The binder covers a mostly helical surface on a phage gp6-like head-tail connector protein from Intestinibacter bartlettii CAG:1329. Hydrophobic and aromatic side chains share this patch with several charged ones and a stretch of loop. The binder is a 122-residue nanobody that reaches it with all three binding loops, CDR1, CDR2 and CDR3.

Target sequence: MITIEEVKVYLGIDYADEGIDKRLEHLIKVSSEYLKGSIGGDFDLSDYRAKELALIVISDLYDNHDLNAKVSGTVRMLVNDFSLQLRMEMRRKNGI

Starting nanobody: QVQLQESGGGLVQAGGSLRLSCAASGNTFRIILSGWYRQAPGKEREFVASINWLGLPKYADSVKGRFTISRDNAKNTVYLQMNSLKPEDTAVYYCAVVKSGTRIDPGEYDYWGQGTQVTVSS

Here is the predicted structure of the unmutated complex.
Amino acid sequence: MITIEEVKVYLGIDYADEGIDKRLEHLIKVSSEYLKGSIGGDFDLSDYRAKELALIVISDLYDNHDLNAKVSGTVRMLVNDFSLQLRMEMRRKNGI
Amino acid sequence: QVQLQESGGGLVQAGGSLRLSCAASGNTFRIILSGWYRQAPGKEREFVASINWLGLPKYADSVKGRFTISRDNAKNTVYLQMNSLKPEDTAVYYCAVVKSGTRIDPGEYDYWGQGTQVTVSS
């Protein structure tokens, strides 16, 4: 799981604020839903690469204030690149 | 507030090799994509190579198999190894980076270097 403290460290937020905290909790949820929808069942936050990608998505949405889960084109490309990498790893693990 | 400095350009004969470096300084936290672009006189700037936060490279078709992008995170430096150089590789080479939180499309970058000249003679 991604904690609000991890998100704050990533974003450079060093204070407590109830409004910010509620917004970050929402973004954690939205980013997880977006990534599960985009990558599918191979998306696993115990993988440090997936965790960092989730922080990248959260940062993209935080700076935009966009609650529609509409990530920028460059971040969308990075998500697709990771999805492809995971598929290649599964093929290698299965003996291809 | 990222500053990029390219180095390693110069004059080389066709078939030769050069290694370009791009040193990043300043606030380099959360660089998620680094790339090399080039621009020849009278032409549009064109993509050469990129490397993402996973270390996964991408290349333009014209350089695939000849150029290799890599990075050293400890030195905040990205490299472009250019082998089997051709006169058509002559250009000013620019490095560029994207930090997370910058909302941009593919092919757009936050910070650019000033460029380094590569000249390949026949």

Every structure and outcome here is a prediction, with no affinity measurement behind it. Each step makes one mutation in the baseline, the best design so far. Numbering runs sequentially along each chain and follows no antibody scheme.

## Step 1: I32L

Q: Assume I32L is introduced in CDR1. Is binding predicted to drop?

A: Yes, it is predicted to drop, so I32 stays. Both isoleucine and leucine rest against target I56 and L78, so the contacts don't explain the loss. Isoleucine branches closer to the backbone, a shape that may fit better here.

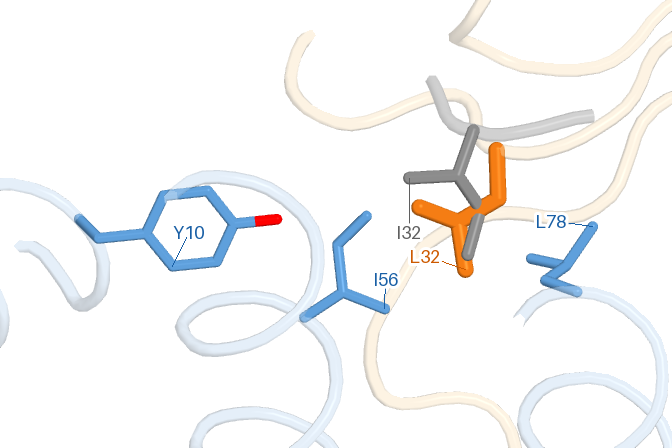
I32L near target Y10, I56 and L78, with the old side chain gray, the new one orange and target residues blue. These views use one predicted model apiece and draw its polar contacts as dashes; the text counts only contacts that most of the models share.

## Step 2: L33W

Q: Would the L33W variant's predicted binding be weaker than the baseline's, or stronger?

A: Far weaker, according to the prediction. In CDR1, L33 only grazes target T74 and M77, yet with tryptophan the nanobody cannot be placed reliably on the target. The large ring may not fit the space that leucine occupies.

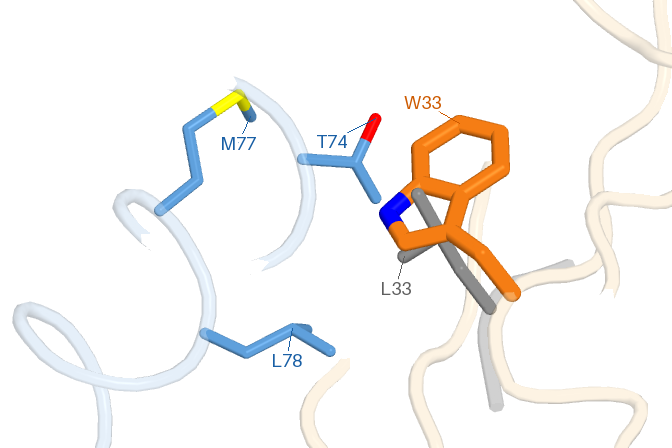
L33W beside target T74, M77 and L78.

## Step 3: L33N

Q: Is L33N worth making?

A: Probably not; binding is predicted to fall sharply. Leucine's light touch on target T74 and M77 again gives way to an uncertain binding arrangement. Asparagine is polar and close to leucine in size, so excess bulk cannot be the whole story at this position.

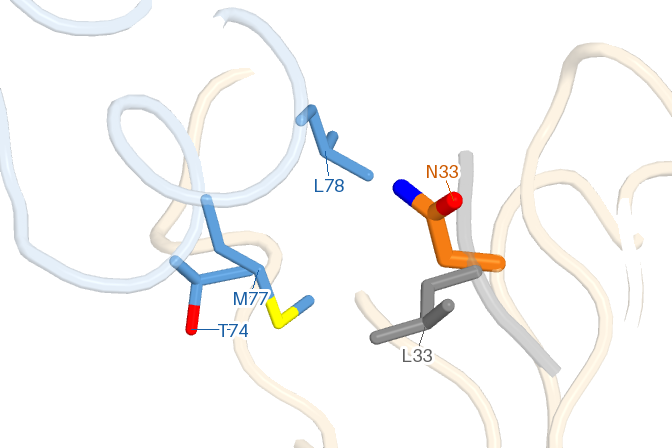
L33N laid onto the earlier design's pose, with target T74, M77 and L78.

## Step 4: F29S

Q: Would F29S be expected to compromise the nanobody's hold on the target?

A: Yes, a weaker hold is predicted. The ring of F29 in CDR1 leans on target Y10, while the short serine finds no lasting contact. Binder R30 gains a salt bridge to target D63 but loses its hydrogen bond to the Y10 backbone. The new bridge apparently cannot make up for the losses around Y10.

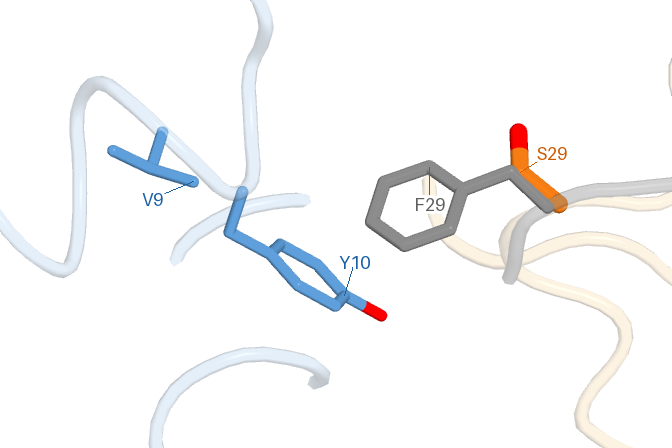
F29S next to target V9 and Y10.

## Step 5: D105T

Q: Does D105T enhance predicted binding?

A: No, predicted binding is diminished. The backbone of D105 in CDR3 hydrogen-bonds to target T74, which threonine hardly reaches. Binder I104 also loses its hydrogen bonds to T74, and binder P106 no longer rests on it. The branched threonine may shift this whole stretch of loop.

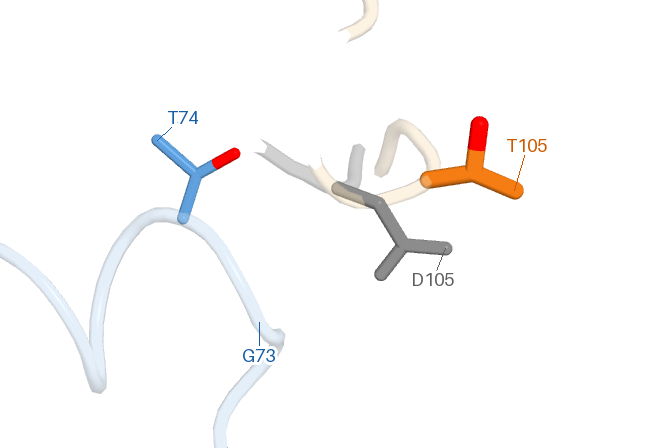
D105T with target G73 and T74.

## Step 6: I32W

Q: Suppose I32W goes in. Is binding predicted to drop?

A: Yes, a steep drop is predicted. Tryptophan keeps isoleucine's contacts with target I56 and L78, adds S59 and V75, and hydrogen-bonds to Y10. But binder F29 and S100 both lose their hold on that tyrosine, suggesting that the big ring makes its contacts at its neighbors' expense.

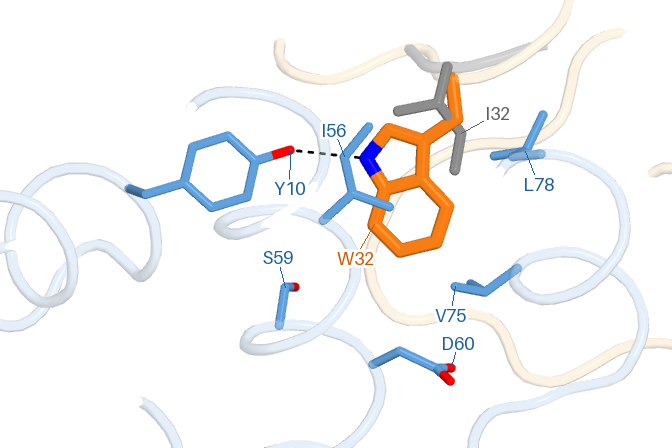
I32W among target Y10, I56, S59, V75 and L78.

## Step 7: L33S

Q: Would L33S make predicted binding weaker or stronger than the baseline's?

A: Much weaker, by prediction. Leucine brushes target T74 and M77, whereas the serine variant has no dependable bound position. A small polar side chain may fail to supply hydrophobic support that the binding loops need.

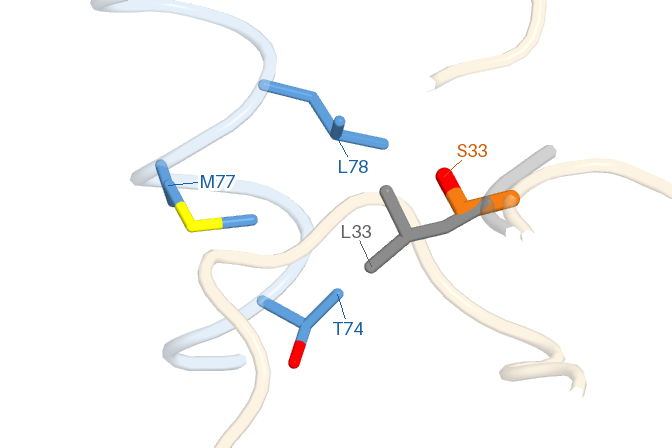
L33S overlaid on the earlier design's pose, near target T74, M77 and L78.

## Step 8: R103E

Q: How about R103E in CDR3? Is it worth it?

A: Probably not; a large fall in binding is predicted. R103 forms a salt bridge with target D60, lies against N64 and S72, and hydrogen-bonds to the K70 backbone. With glutamate, no trustworthy complex emerges. Reversing the charge would remove the bridge and probably repel D60.

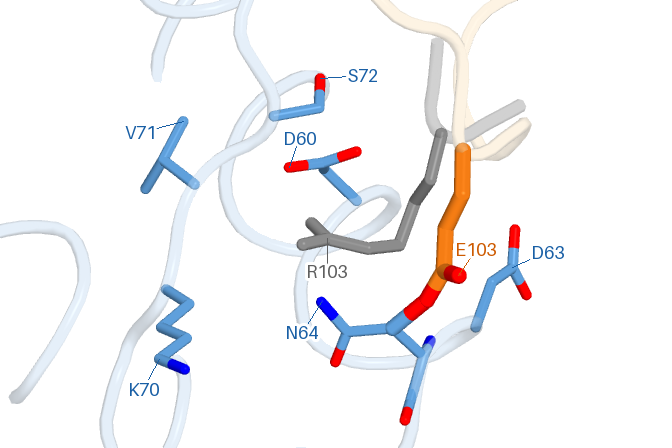
R103E with target D60, D63, N64, K70 and S72.

## Step 9: L33G

Q: Is L33G likely to compromise the hold?

A: Yes, it is predicted to do so severely. Glycine removes the side chain that skims target T74 and M77, and the placement is once more uncertain. Large, polar and tiny replacements all fare badly, which hints that L33 shapes the nanobody's own binding surface.

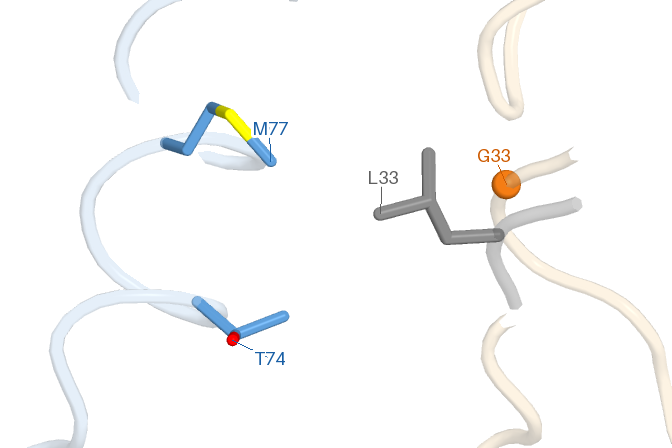
L33G beside target T74 and M77.

## Step 10: I104N

Q: Is I104N expected to enhance binding?

A: Yes, predicted binding is enhanced, and I104N joins the baseline. This CDR3 position keeps its backbone hydrogen bonds to target T74 and adds a backbone link to G73. Binder R30 also gains a hydrogen bond to target S59. Asparagine allows more backbone shapes than isoleucine, which may help the loop settle.

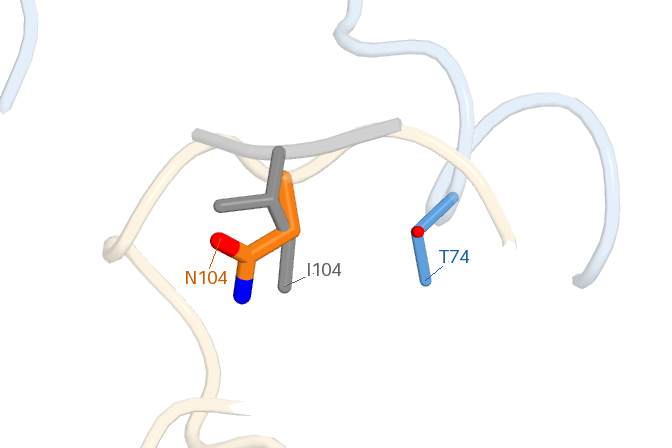
I104N next to target T74.

## Step 11: F29R

Q: Assume F29R is added. Is binding predicted to drop?

A: No, it is predicted to rise, and F29R is carried forward. Phenylalanine's packing against target Y10 is replaced by hydrogen bonds to the backbone of V9 and Y10, although binder R30 loses its bond to target S59. Unlike serine, arginine appears long enough to reach those backbone carbonyls.

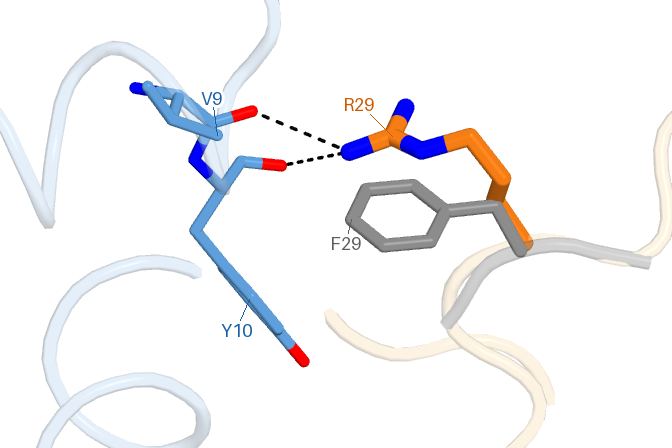
F29R with target V9 and Y10.

## Step 12: S100T

Q: Is the S100T variant predicted to be a weaker or stronger binder than the baseline?

A: Far weaker, the prediction says. S100 in CDR3 hydrogen-bonds to target Y10 and nestles against Y10 and I56. Threonine still touches Y10, but bonds instead to target S59 and the I56 backbone. Its extra methyl group may turn the hydroxyl away from the tyrosine in a tight space.

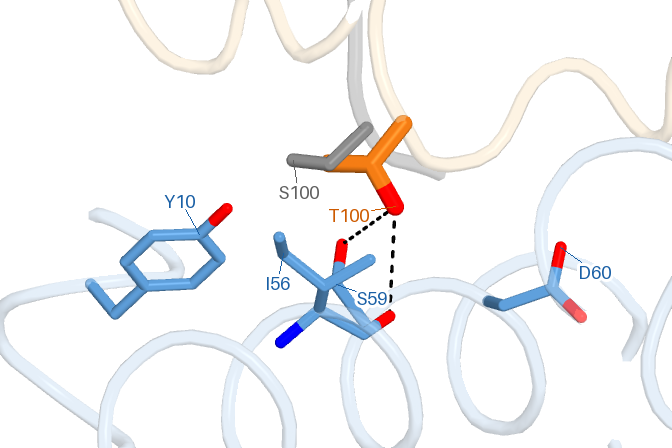
S100T among target Y10, I56, S59 and D60.

## Step 13: N104T

Q: Would N104T be worthwhile?

A: Not for binding; no real change is expected, and N104 stays. Threonine keeps the backbone bonds to target T74 and adds a side-chain bond there, but drops the link to G73. Elsewhere, binder R30 and G101 gain bonds to target S59, and binder R103 packs against target D60. Gains and loss may roughly cancel.

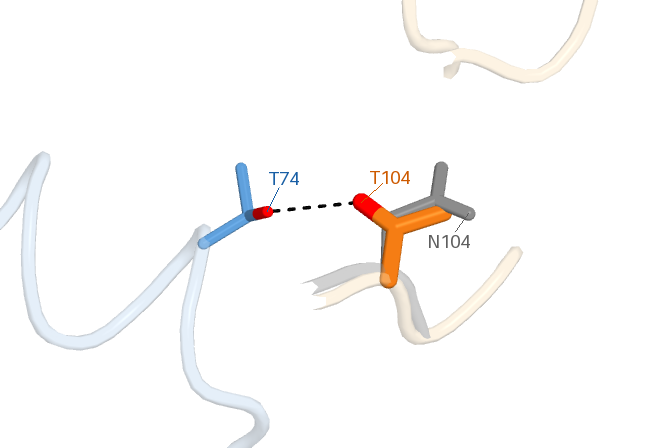
N104T beside target T74.

## Step 14: T102S

Q: Would T102S be expected to loosen the nanobody's grip?

A: Unlikely; the predicted hold stays about the same, and the baseline keeps T102. Neither residue at this CDR3 position touches the target consistently. Binder N104 loses its backbone bond to target G73, which cautions against crediting that bond alone for the gain from I104N.

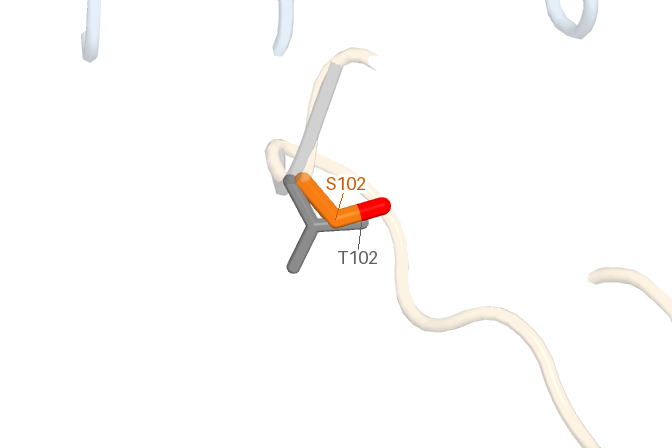
T102S, with no target residue close enough to draw.

## Step 15: R30G

Q: Does R30G improve predicted binding?

A: No, predicted binding is greatly diminished. R30 in CDR1 lies against target Y10, which glycine scarcely meets, and binder S100 loses its packing there too. Removing the side chain probably leaves the tyrosine less covered, and may make the loop floppier.

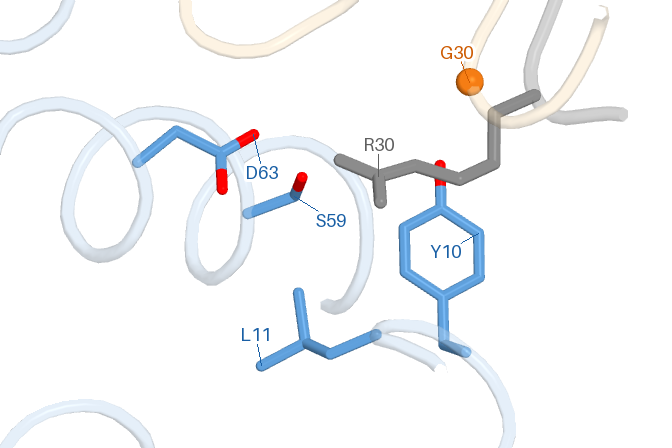
R30G near target Y10, L11, S59 and D63.

## Step 16: N104H

Q: If N104H is introduced, is binding predicted to drop?

A: Yes, a drop is predicted. Histidine retains asparagine's backbone hydrogen bonds to target G73 and T74, and binder G101 even gains a backbone bond to target S59. The contacts do not account for this result.

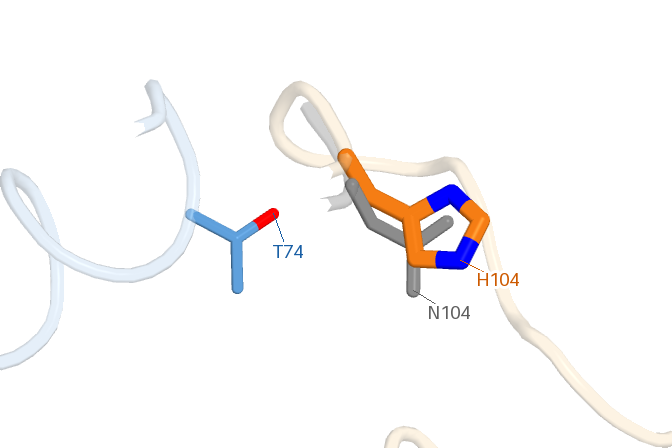
N104H next to target T74.

## Step 17: L54I

Q: Would L54I in CDR2 be expected to weaken or strengthen binding?

A: Stronger binding is predicted, and L54I enters the baseline. Isoleucine sits against target R49 and F82, just as leucine does. Next door, binder W53 gains a hydrogen bond to the R49 backbone and packing against F82, so the benefit may come from seating that tryptophan better.

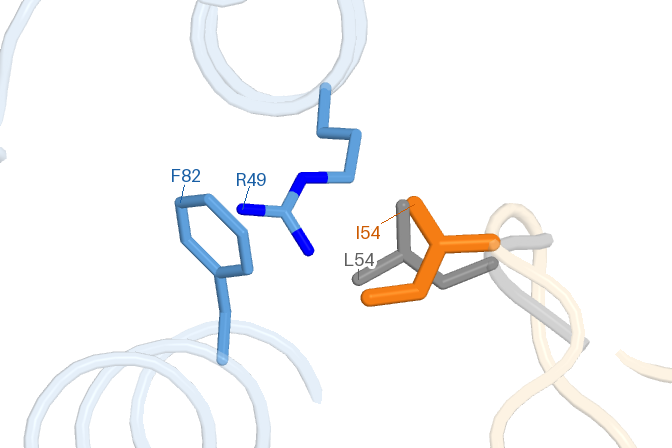
L54I with target R49 and F82.

## Step 18: R30L

Q: Is R30L worth adding?

A: Not for binding; it is expected to stay level, so R30 remains. In this baseline, arginine rests on target Y10 and forms a salt bridge with D63. Leucine keeps only the Y10 contact, while binder R103 gains packing against target D60. Set beside the glycine result, this suggests that covering Y10 matters more than the charge.

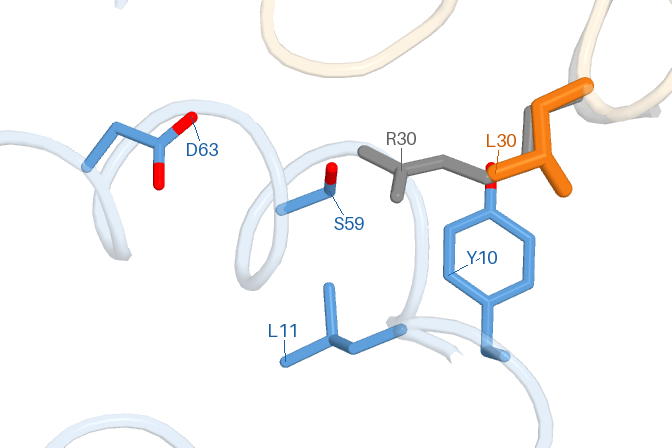
R30L near target Y10, L11, S59 and D63.

## The resulting design

The best design is I104N+F29R+L54I. It is predicted to bind far better than the starting nanobody, and its interface is modelled with confidence.

Final nanobody: QVQLQESGGGLVQAGGSLRLSCAASGNTRRIILSGWYRQAPGKEREFVASINWIGLPKYADSVKGRFTISRDNAKNTVYLQMNSLKPEDTAVYYCAVVKSGTRNDPGEYDYWGQGTQVTVSS

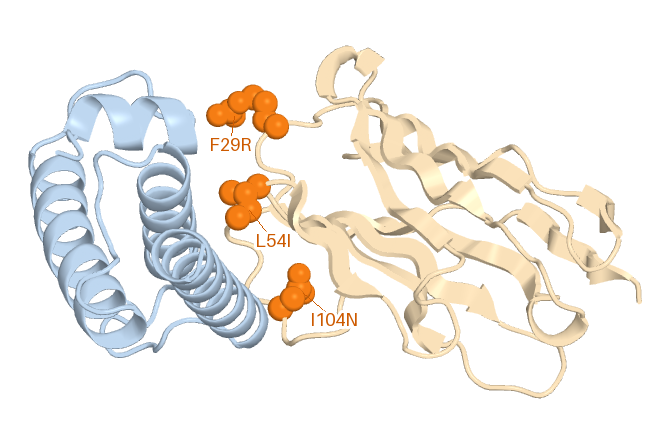
The whole final complex, with the target pale blue, the binder pale orange and side chains that differ from the start as orange spheres.

## What this target wants

Around target Y10, the predictions favor close cover without crowding. That means arginine at binder position 29 to reach the target backbone, a side chain with hydrocarbon bulk at 30 (arginine or leucine), and a small serine at 100 to bond with the tyrosine.

On the hydrophobic patch of target L53, I56, L78 and F82, the favored design places binder I32, W53 and I54, with isoleucine preferred over leucine at both 32 and 54. Binder K58 pairs with target D81 nearby. W53 and K58 are never mutated, so their value is inferred from contacts alone.

In CDR3, the predictions favor a positive R103 facing target D60, and a loop from binder 104 to 106 that lies along target G73 and T74. Asparagine or threonine suits 104, and aspartate suits 105.

They argue against replacing binder L33, however little it touches, and against reversing the charge at 103. Also disfavored are serine at 29, glycine at 30, extra bulk at 32 or 100, histidine at 104 and threonine at 105.